# Shaping a nanobody against Peptidase E

The target is Peptidase E from Bacteroidota, possibly a single domain of the protein. Its site spans helices, strands and loops, mixing hydrophobic side chains with charged and polar ones.

Target sequence: MSGFILSLIFCSLMHPVHISSLNIEYNDSRKAFIVSFKMNKEDLESAVQFKYNKIVKILENEDNNEADKWVNSYILDNFALIINDKDKTRNKLKFVSKSTDNESLWFIYEYKFNGKLKSVVVKNRILQDLYMDQVNLLIFTYREIQNAFKLRYNENVAEIDLKKVS

Starting nanobody: EVQLVESGGGLVQPGGSLRLSCTASGMDISRYPMGWYRQAPGNQRELAATIGVLGSTGYADSVKGRFTISRDKNTVYLQMNSLKPEDTAVYYCHLLRWGNVLDDGDYWGQGTQVTVSS

Residues are numbered sequentially along each chain, without an antibody scheme. All structures and binding effects described here are computed predictions, with no experiment behind them.

## 1. G52Y/L54R

In the binder's CDR2, Gly52 grazes the target's Asp129, Leu130 and Met132, while Leu54 rests on Leu130. What happens when both grow?

Prediction: The candidate scores far below the starting design and has no reliable pose. Crowding is plausible, but this pair alone cannot show which mutation is responsible.

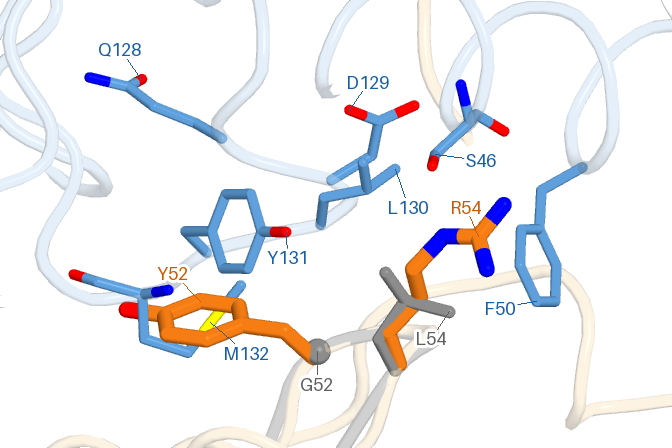
G52Y/L54R laid onto the earlier pose, with old side chains gray, new ones orange, and target residues including Phe50, Asp129 and Leu130 blue. Only one of the repeated predictions is pictured each time, with dashes for its possible hydrogen bonds; the text goes by what most predictions agree on, which may be fewer bonds.

## 2. L54R

The binder's Leu54 makes a hydrophobic contact with target Leu130. How does arginine fare here on its own?

Prediction: It scores above the start and is carried forward. Arg54 still meets Leu130, reaches target Phe50 and hydrogen-bonds to Ser46, probably helped by having both a long carbon stem and a polar tip. This points to G52Y as the trouble in the first candidate.

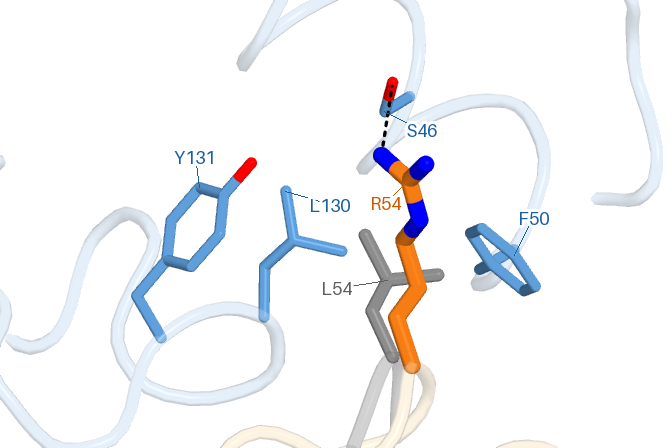
L54R beside target Ser46, Phe50 and Leu130.

## 3. D104E

Asp104 in the binder's CDR3 forms a salt bridge with target Arg125. Does it matter if the same charge sits one carbon farther out?

Prediction: The candidate scores below the best design so far. Glu104 pairs with target Lys123 instead, suggesting that the shorter acid is better placed for the more useful partner.

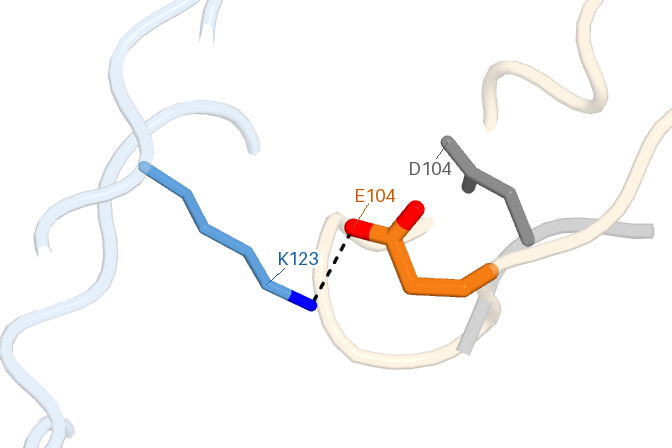
D104E near target Lys123, with the old binder laid onto the new pose.

## 4. W98Y

The binder's Trp98, in CDR3, lies against target Arg125, Gln128, Asp129 and Tyr153, and its backbone hydrogen-bonds to Lys51. What does a smaller aromatic ring do?

Prediction: With tyrosine, the design scores far below the best so far, and no dependable complex emerges. Tryptophan's broad double ring may cover this patch in a way that a single ring cannot.

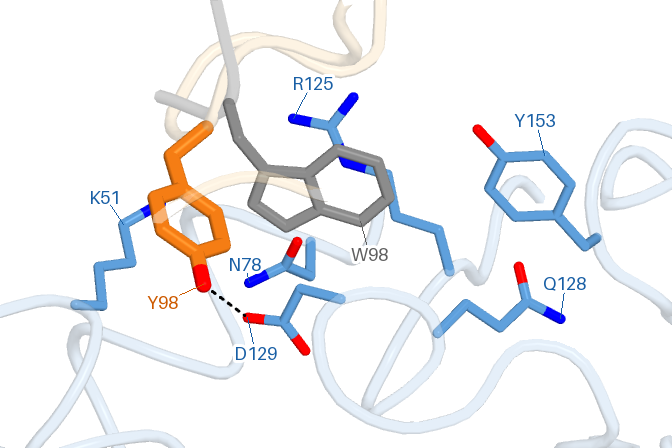
W98Y among target Arg125, Gln128, Asp129 and Tyr153.

## 5. R54L/W98R

The binder's Arg54, touching target Ser46, Phe50 and Leu130, returns to leucine. Trp98, whose target neighbors include Arg125 and Asp129, gives way to a positive charge. How does the pair compare?

Prediction: It scores far below the best design so far, with its placement uncertain. Leu54 already supports a pose in the starting design, so suspicion falls mainly on losing the tryptophan.

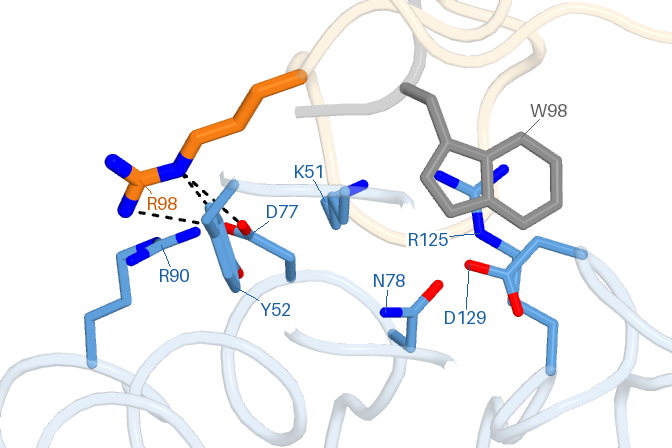
W98R with target Lys51, Asp77, Arg125 and Asp129.

## 6. G58Q/D104Y

The binder's Gly58, in CDR2, only brushes target Met132, and Asp104 pairs with target Arg125. What follows from an amide at the first position and a ring at the second?

Prediction: The result scores far below the best design so far and lacks a trustworthy pose. Tyrosine cannot make the salt bridge, a likely cost, though Gln58 may also contribute.

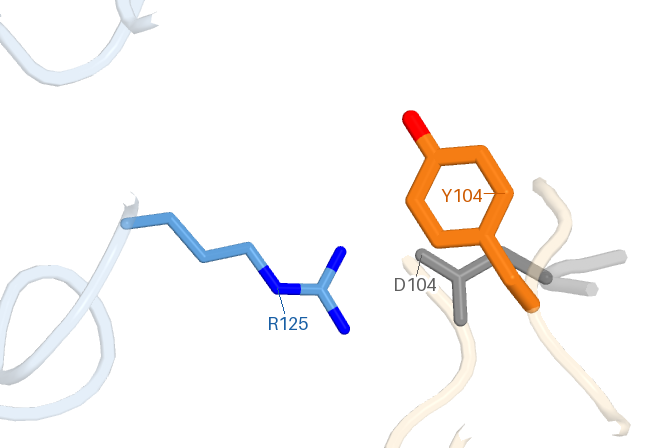
D104Y near target Arg125, with the variant laid onto the earlier pose.

## 7. S56K/D104W

Ser56 in the binder's CDR2 touches target Tyr131 and hydrogen-bonds to the backbone of Met132. What if it becomes lysine while Asp104, the partner of target Arg125, becomes tryptophan?

Prediction: This candidate scores far below the best design so far and cannot be placed with confidence. Each mutation replaces a short polar side chain that has a specific partner, so either could be at fault.

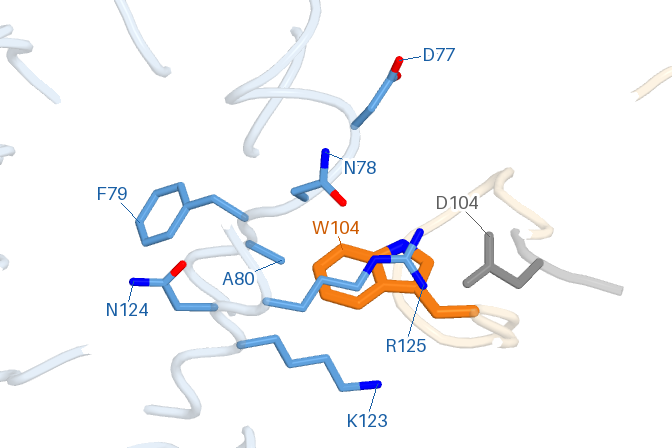
D104W with target Asp77, Phe79, Lys123 and Arg125.

## 8. L96N/G99K/L102Y

In the binder's CDR3, Leu96 grazes target Arg125, Gly99 lightly meets Lys51, Asp77 and Arg125, and Leu102 sits against Ala80, Asp87 and Lys123. How do three more polar side chains fare?

Prediction: Together they score above the best design so far, and all are kept. Tyr102 hydrogen-bonds to target Asp87, while the backbones of Lys99 and neighboring Asn100 bond to target Lys51 and Arg125, respectively. Asn96 remains peripheral. The added hydrogen bonds may explain the gain, but no single mutation can take the credit.

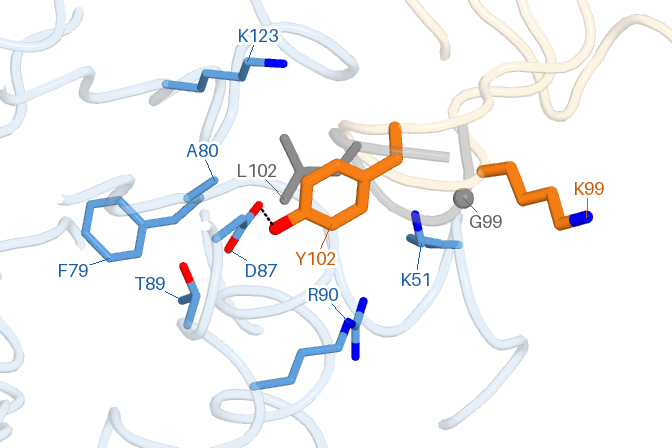
L102Y and G99K with target Lys51, Ala80, Asp87 and Lys123.

## 9. W98N

The binder's Trp98 now hydrogen-bonds to target Asn78 as well as Lys51, and still covers the patch around Arg125 and Tyr153. Does a small amide suit these largely polar neighbors?

Prediction: Asparagine scores below the best design so far. Its only contact is a backbone hydrogen bond to Arg125, and the binder's Asp104 loses its salt bridge. The large ring probably supports nearby contacts as well as its own.

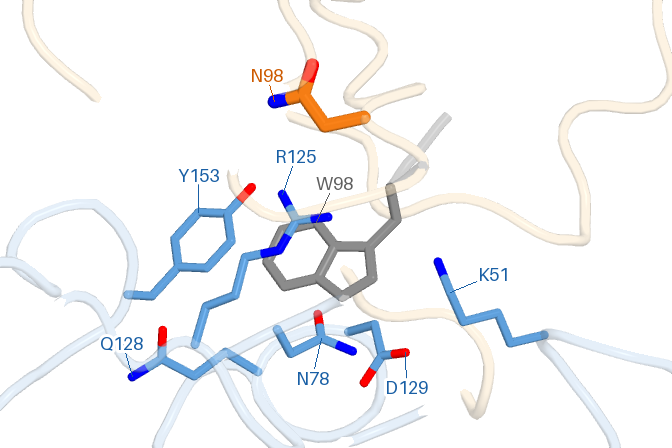
W98N among target Asn78, Arg125, Asp129 and Tyr153.

## 10. I29V

Ile29 in the binder's CDR1 has no lasting contact with the target. What does trimming one carbon do?

Prediction: The candidate scores about level with the best design so far and is not adopted. Val29 also stays off the target, which fits the neutral result, although binder Val101 loses contact with target Phe79.

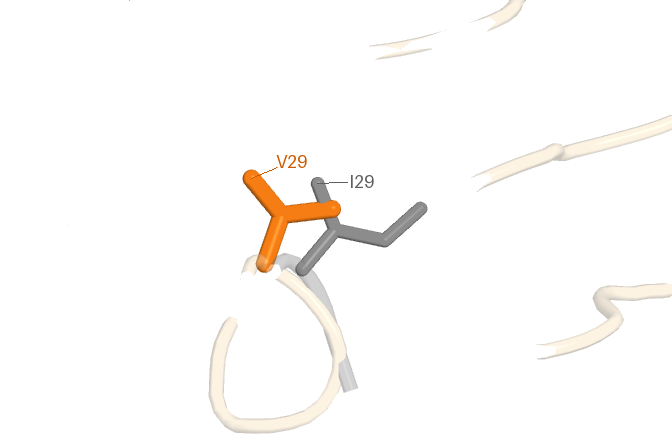
I29V, with no target residue close enough to be drawn.

## 11. N96Y

The binder's Asn96 only skims target Arg125. What does a larger, aromatic side chain bring?

Prediction: It scores below the best design so far. Tyr96 makes only glancing contact with Arg125 and Tyr153. Other contacts come and go, and binder Asn100 loses its backbone bond to Arg125, so the ring may be unsettling the loop.

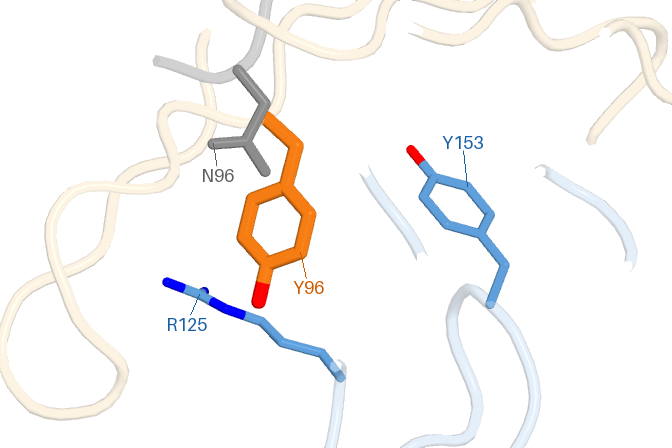
N96Y beside target Arg125 and Tyr153.

## 12. R54L/D106E

The binder's Arg54 bonds to target Ser46 and lies against Phe50 and Leu130, while Asp106 in CDR3 has no steady target partner. What happens when leucine returns and the acid lengthens?

Prediction: The pair scores far above the best design so far, and both mutations are carried forward. Leu54 touches only Leu130, Glu106 stays off the target, and binder Arg31 gains packing against Phe50. These contacts do not explain so large a gain. Since arginine is favored in candidate 2, D106E or the altered CDR3 may matter, but neither effect is isolated.

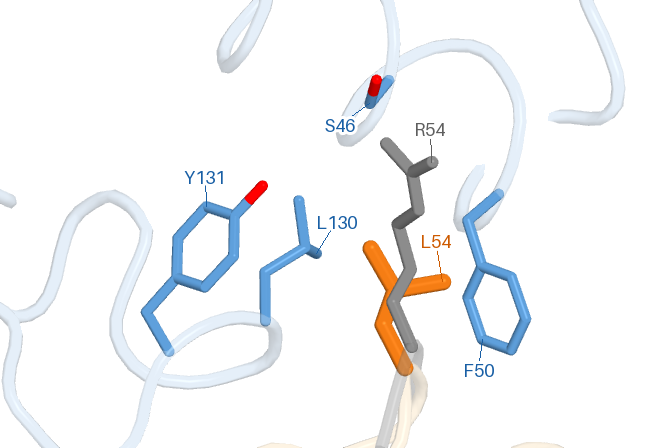
R54L beside target Ser46, Phe50 and Leu130.

## 13. G52W

The binder's Gly52 sits just within reach of target Asp129, Leu130 and Met132. How does the largest side chain fare in place of the smallest?

Prediction: Tryptophan scores far below the best design so far. It touches target Asp129 through Met132 and Tyr153, and bonds to the backbone of Gln128. However, binder Thr50 loses Met132 and Tyr153, and binder Leu47 loses Asn154. The bulk seems to displace existing contacts, consistent with the first candidate.

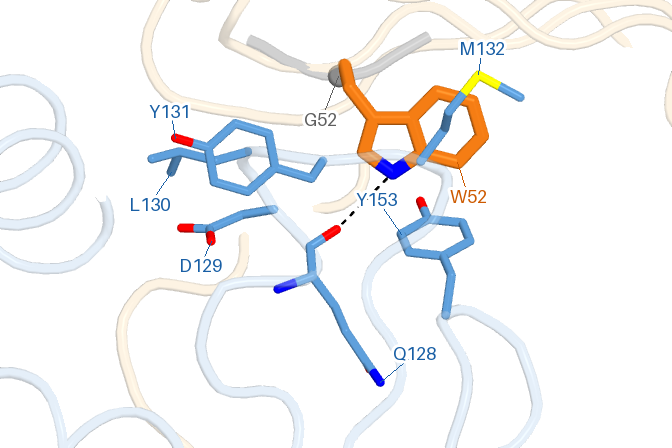
G52W among target Gln128, Asp129, Met132 and Tyr153.

## 14. L54R/R97K/W98Y

On the binder, Leu54 touches target Leu130, Arg97 in CDR3 has no steady target contact, and Trp98 spans the patch from Asn78 to Tyr153. What does changing all three do?

Prediction: The combination scores below the best design so far. Arg54 adds target Phe50 and Lys97 stays clear, while Tyr98 lacks the bonds to Lys51 and Asn78 and the contact with Gln128. Those losses are a plausible cause, though not a separable one.

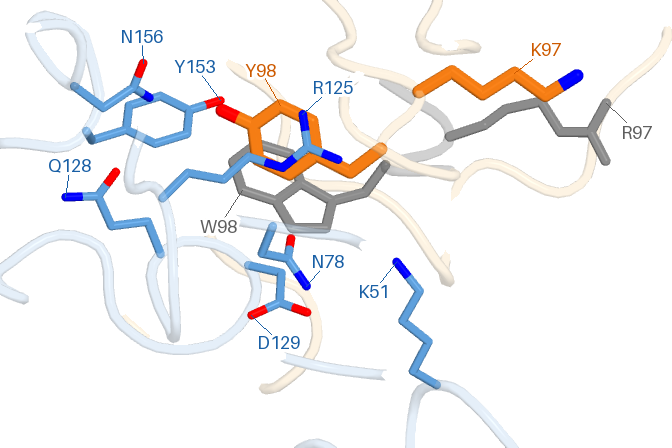
W98Y and R97K with target Asn78, Arg125, Asp129 and Tyr153.

## 15. L54R/W98Y

What if the binder keeps Arg97 and changes only Leu54, on target Leu130, and Trp98, bonded to target Lys51 and Asn78?

Prediction: This also scores below the best design so far. Arg54 hydrogen-bonds to target Ser46 and Tyr131, but Tyr98 misses Asn78 and Tyr153, and binder Arg31 loses its packing against Phe50. The drop therefore does not require R97K, and it fits the preference for tryptophan in candidate 4.

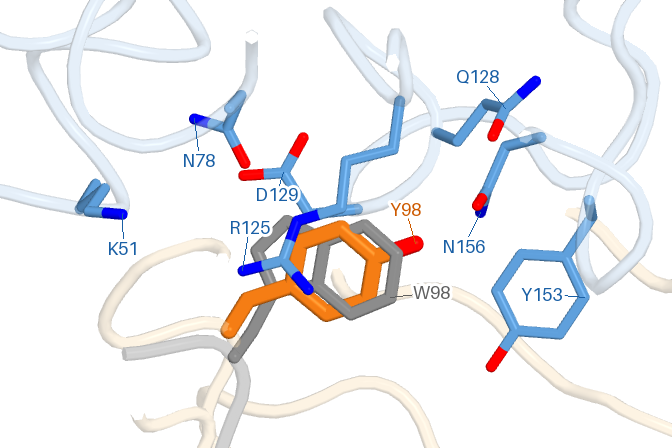
W98Y with target Lys51, Asn78, Arg125 and Tyr153.

## 16. R31K/L54I/N100I

The binder's Arg31, in CDR1, lies against target Phe50 and bonds to its backbone. Leu54 meets target Leu130, and Asn100 touches target Asp77 while its backbone bonds to Arg125. How do two conservative mutations and a hydrophobic one combine?

Prediction: They score far below the best design so far, leaving no reliable pose to inspect. Lysine's shorter reach, the shifted branch at position 54 or a greasy side chain beside Asp77 could each contribute.

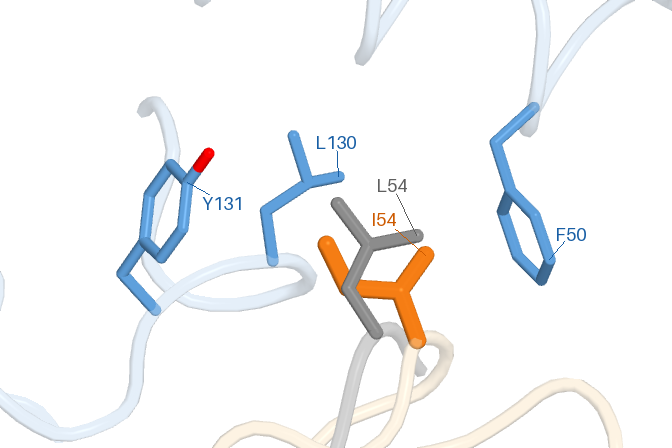
L54I beside target Phe50, Leu130 and Tyr131.

## 17. S56R/W98G/Y102F

The binder's Ser56 bonds to the backbone of target Met132, Trp98 covers the patch around target Arg125, and Tyr102 bonds to target Asp87 and touches Arg90. What comes of enlarging the first and shrinking the others?

Prediction: The candidate scores far below the best design so far, with no convincing placement. Removing the tryptophan ring is a likely cause, but the serine and tyrosine hydroxyls disappear too.

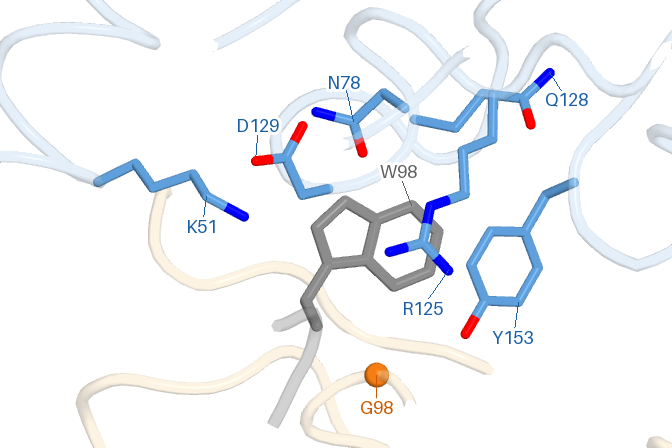
W98G laid onto the earlier pose, among target Asn78, Arg125, Asp129 and Tyr153.

## The resulting design

Candidate 12 is the best overall. It differs from the start by L96N/G99K/L102Y/D106E and scores far above it, with a moderately confident predicted interface.

Final nanobody: EVQLVESGGGLVQPGGSLRLSCTASGMDISRYPMGWYRQAPGNQRELAATIGVLGSTGYADSVKGRFTISRDKNTVYLQMNSLKPEDTAVYYCHLNRWKNVYDDGEYWGQGTQVTVSS

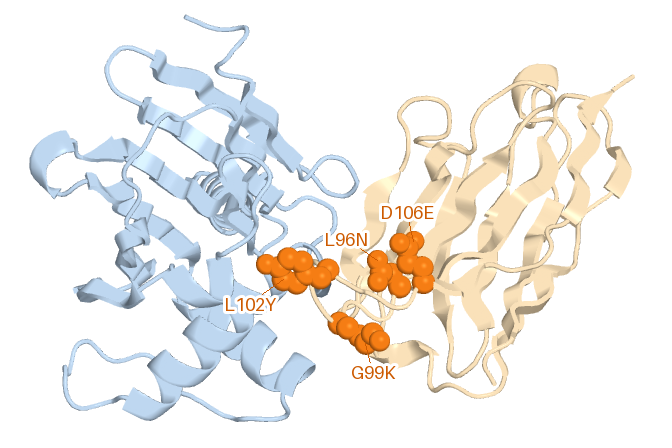
The final complex, with the target pale blue, the binder pale orange and side chains that differ from the start as orange spheres.

## What this target wants from a binder

In CDR3, the predictions favor a broad aromatic side chain at position 98, against target Arg125, Gln128, Asp129 and Tyr153. Every candidate that replaces this tryptophan scores lower. They also favor a short acid at 104 to pair with Arg125. Binder residues 98 to 101 supply backbone hydrogen bonds, and Tyr102 offers a hydroxyl to target Asp87, although its benefit, like those of Asn96, Lys99 and Glu106, appears only in combination.

In CDR2, the favored design keeps glycine at 52, hydrophobic Val53 and Leu54 against target Leu130, and small, polar Thr50 and Ser56 beside target Met132. Position 54 accepts leucine or arginine, with the preference apparently depending on the rest of the binder. Outside these loops, binder Arg31 holds target Phe50, and framework Leu47 meets target Tyr153 and Asn154.

The predictions argue against large rings at 52 and 96, against replacing Trp98, and against lengthening or removing the acid at 104. Extra contacts appear to be of little use when they displace ones already in place.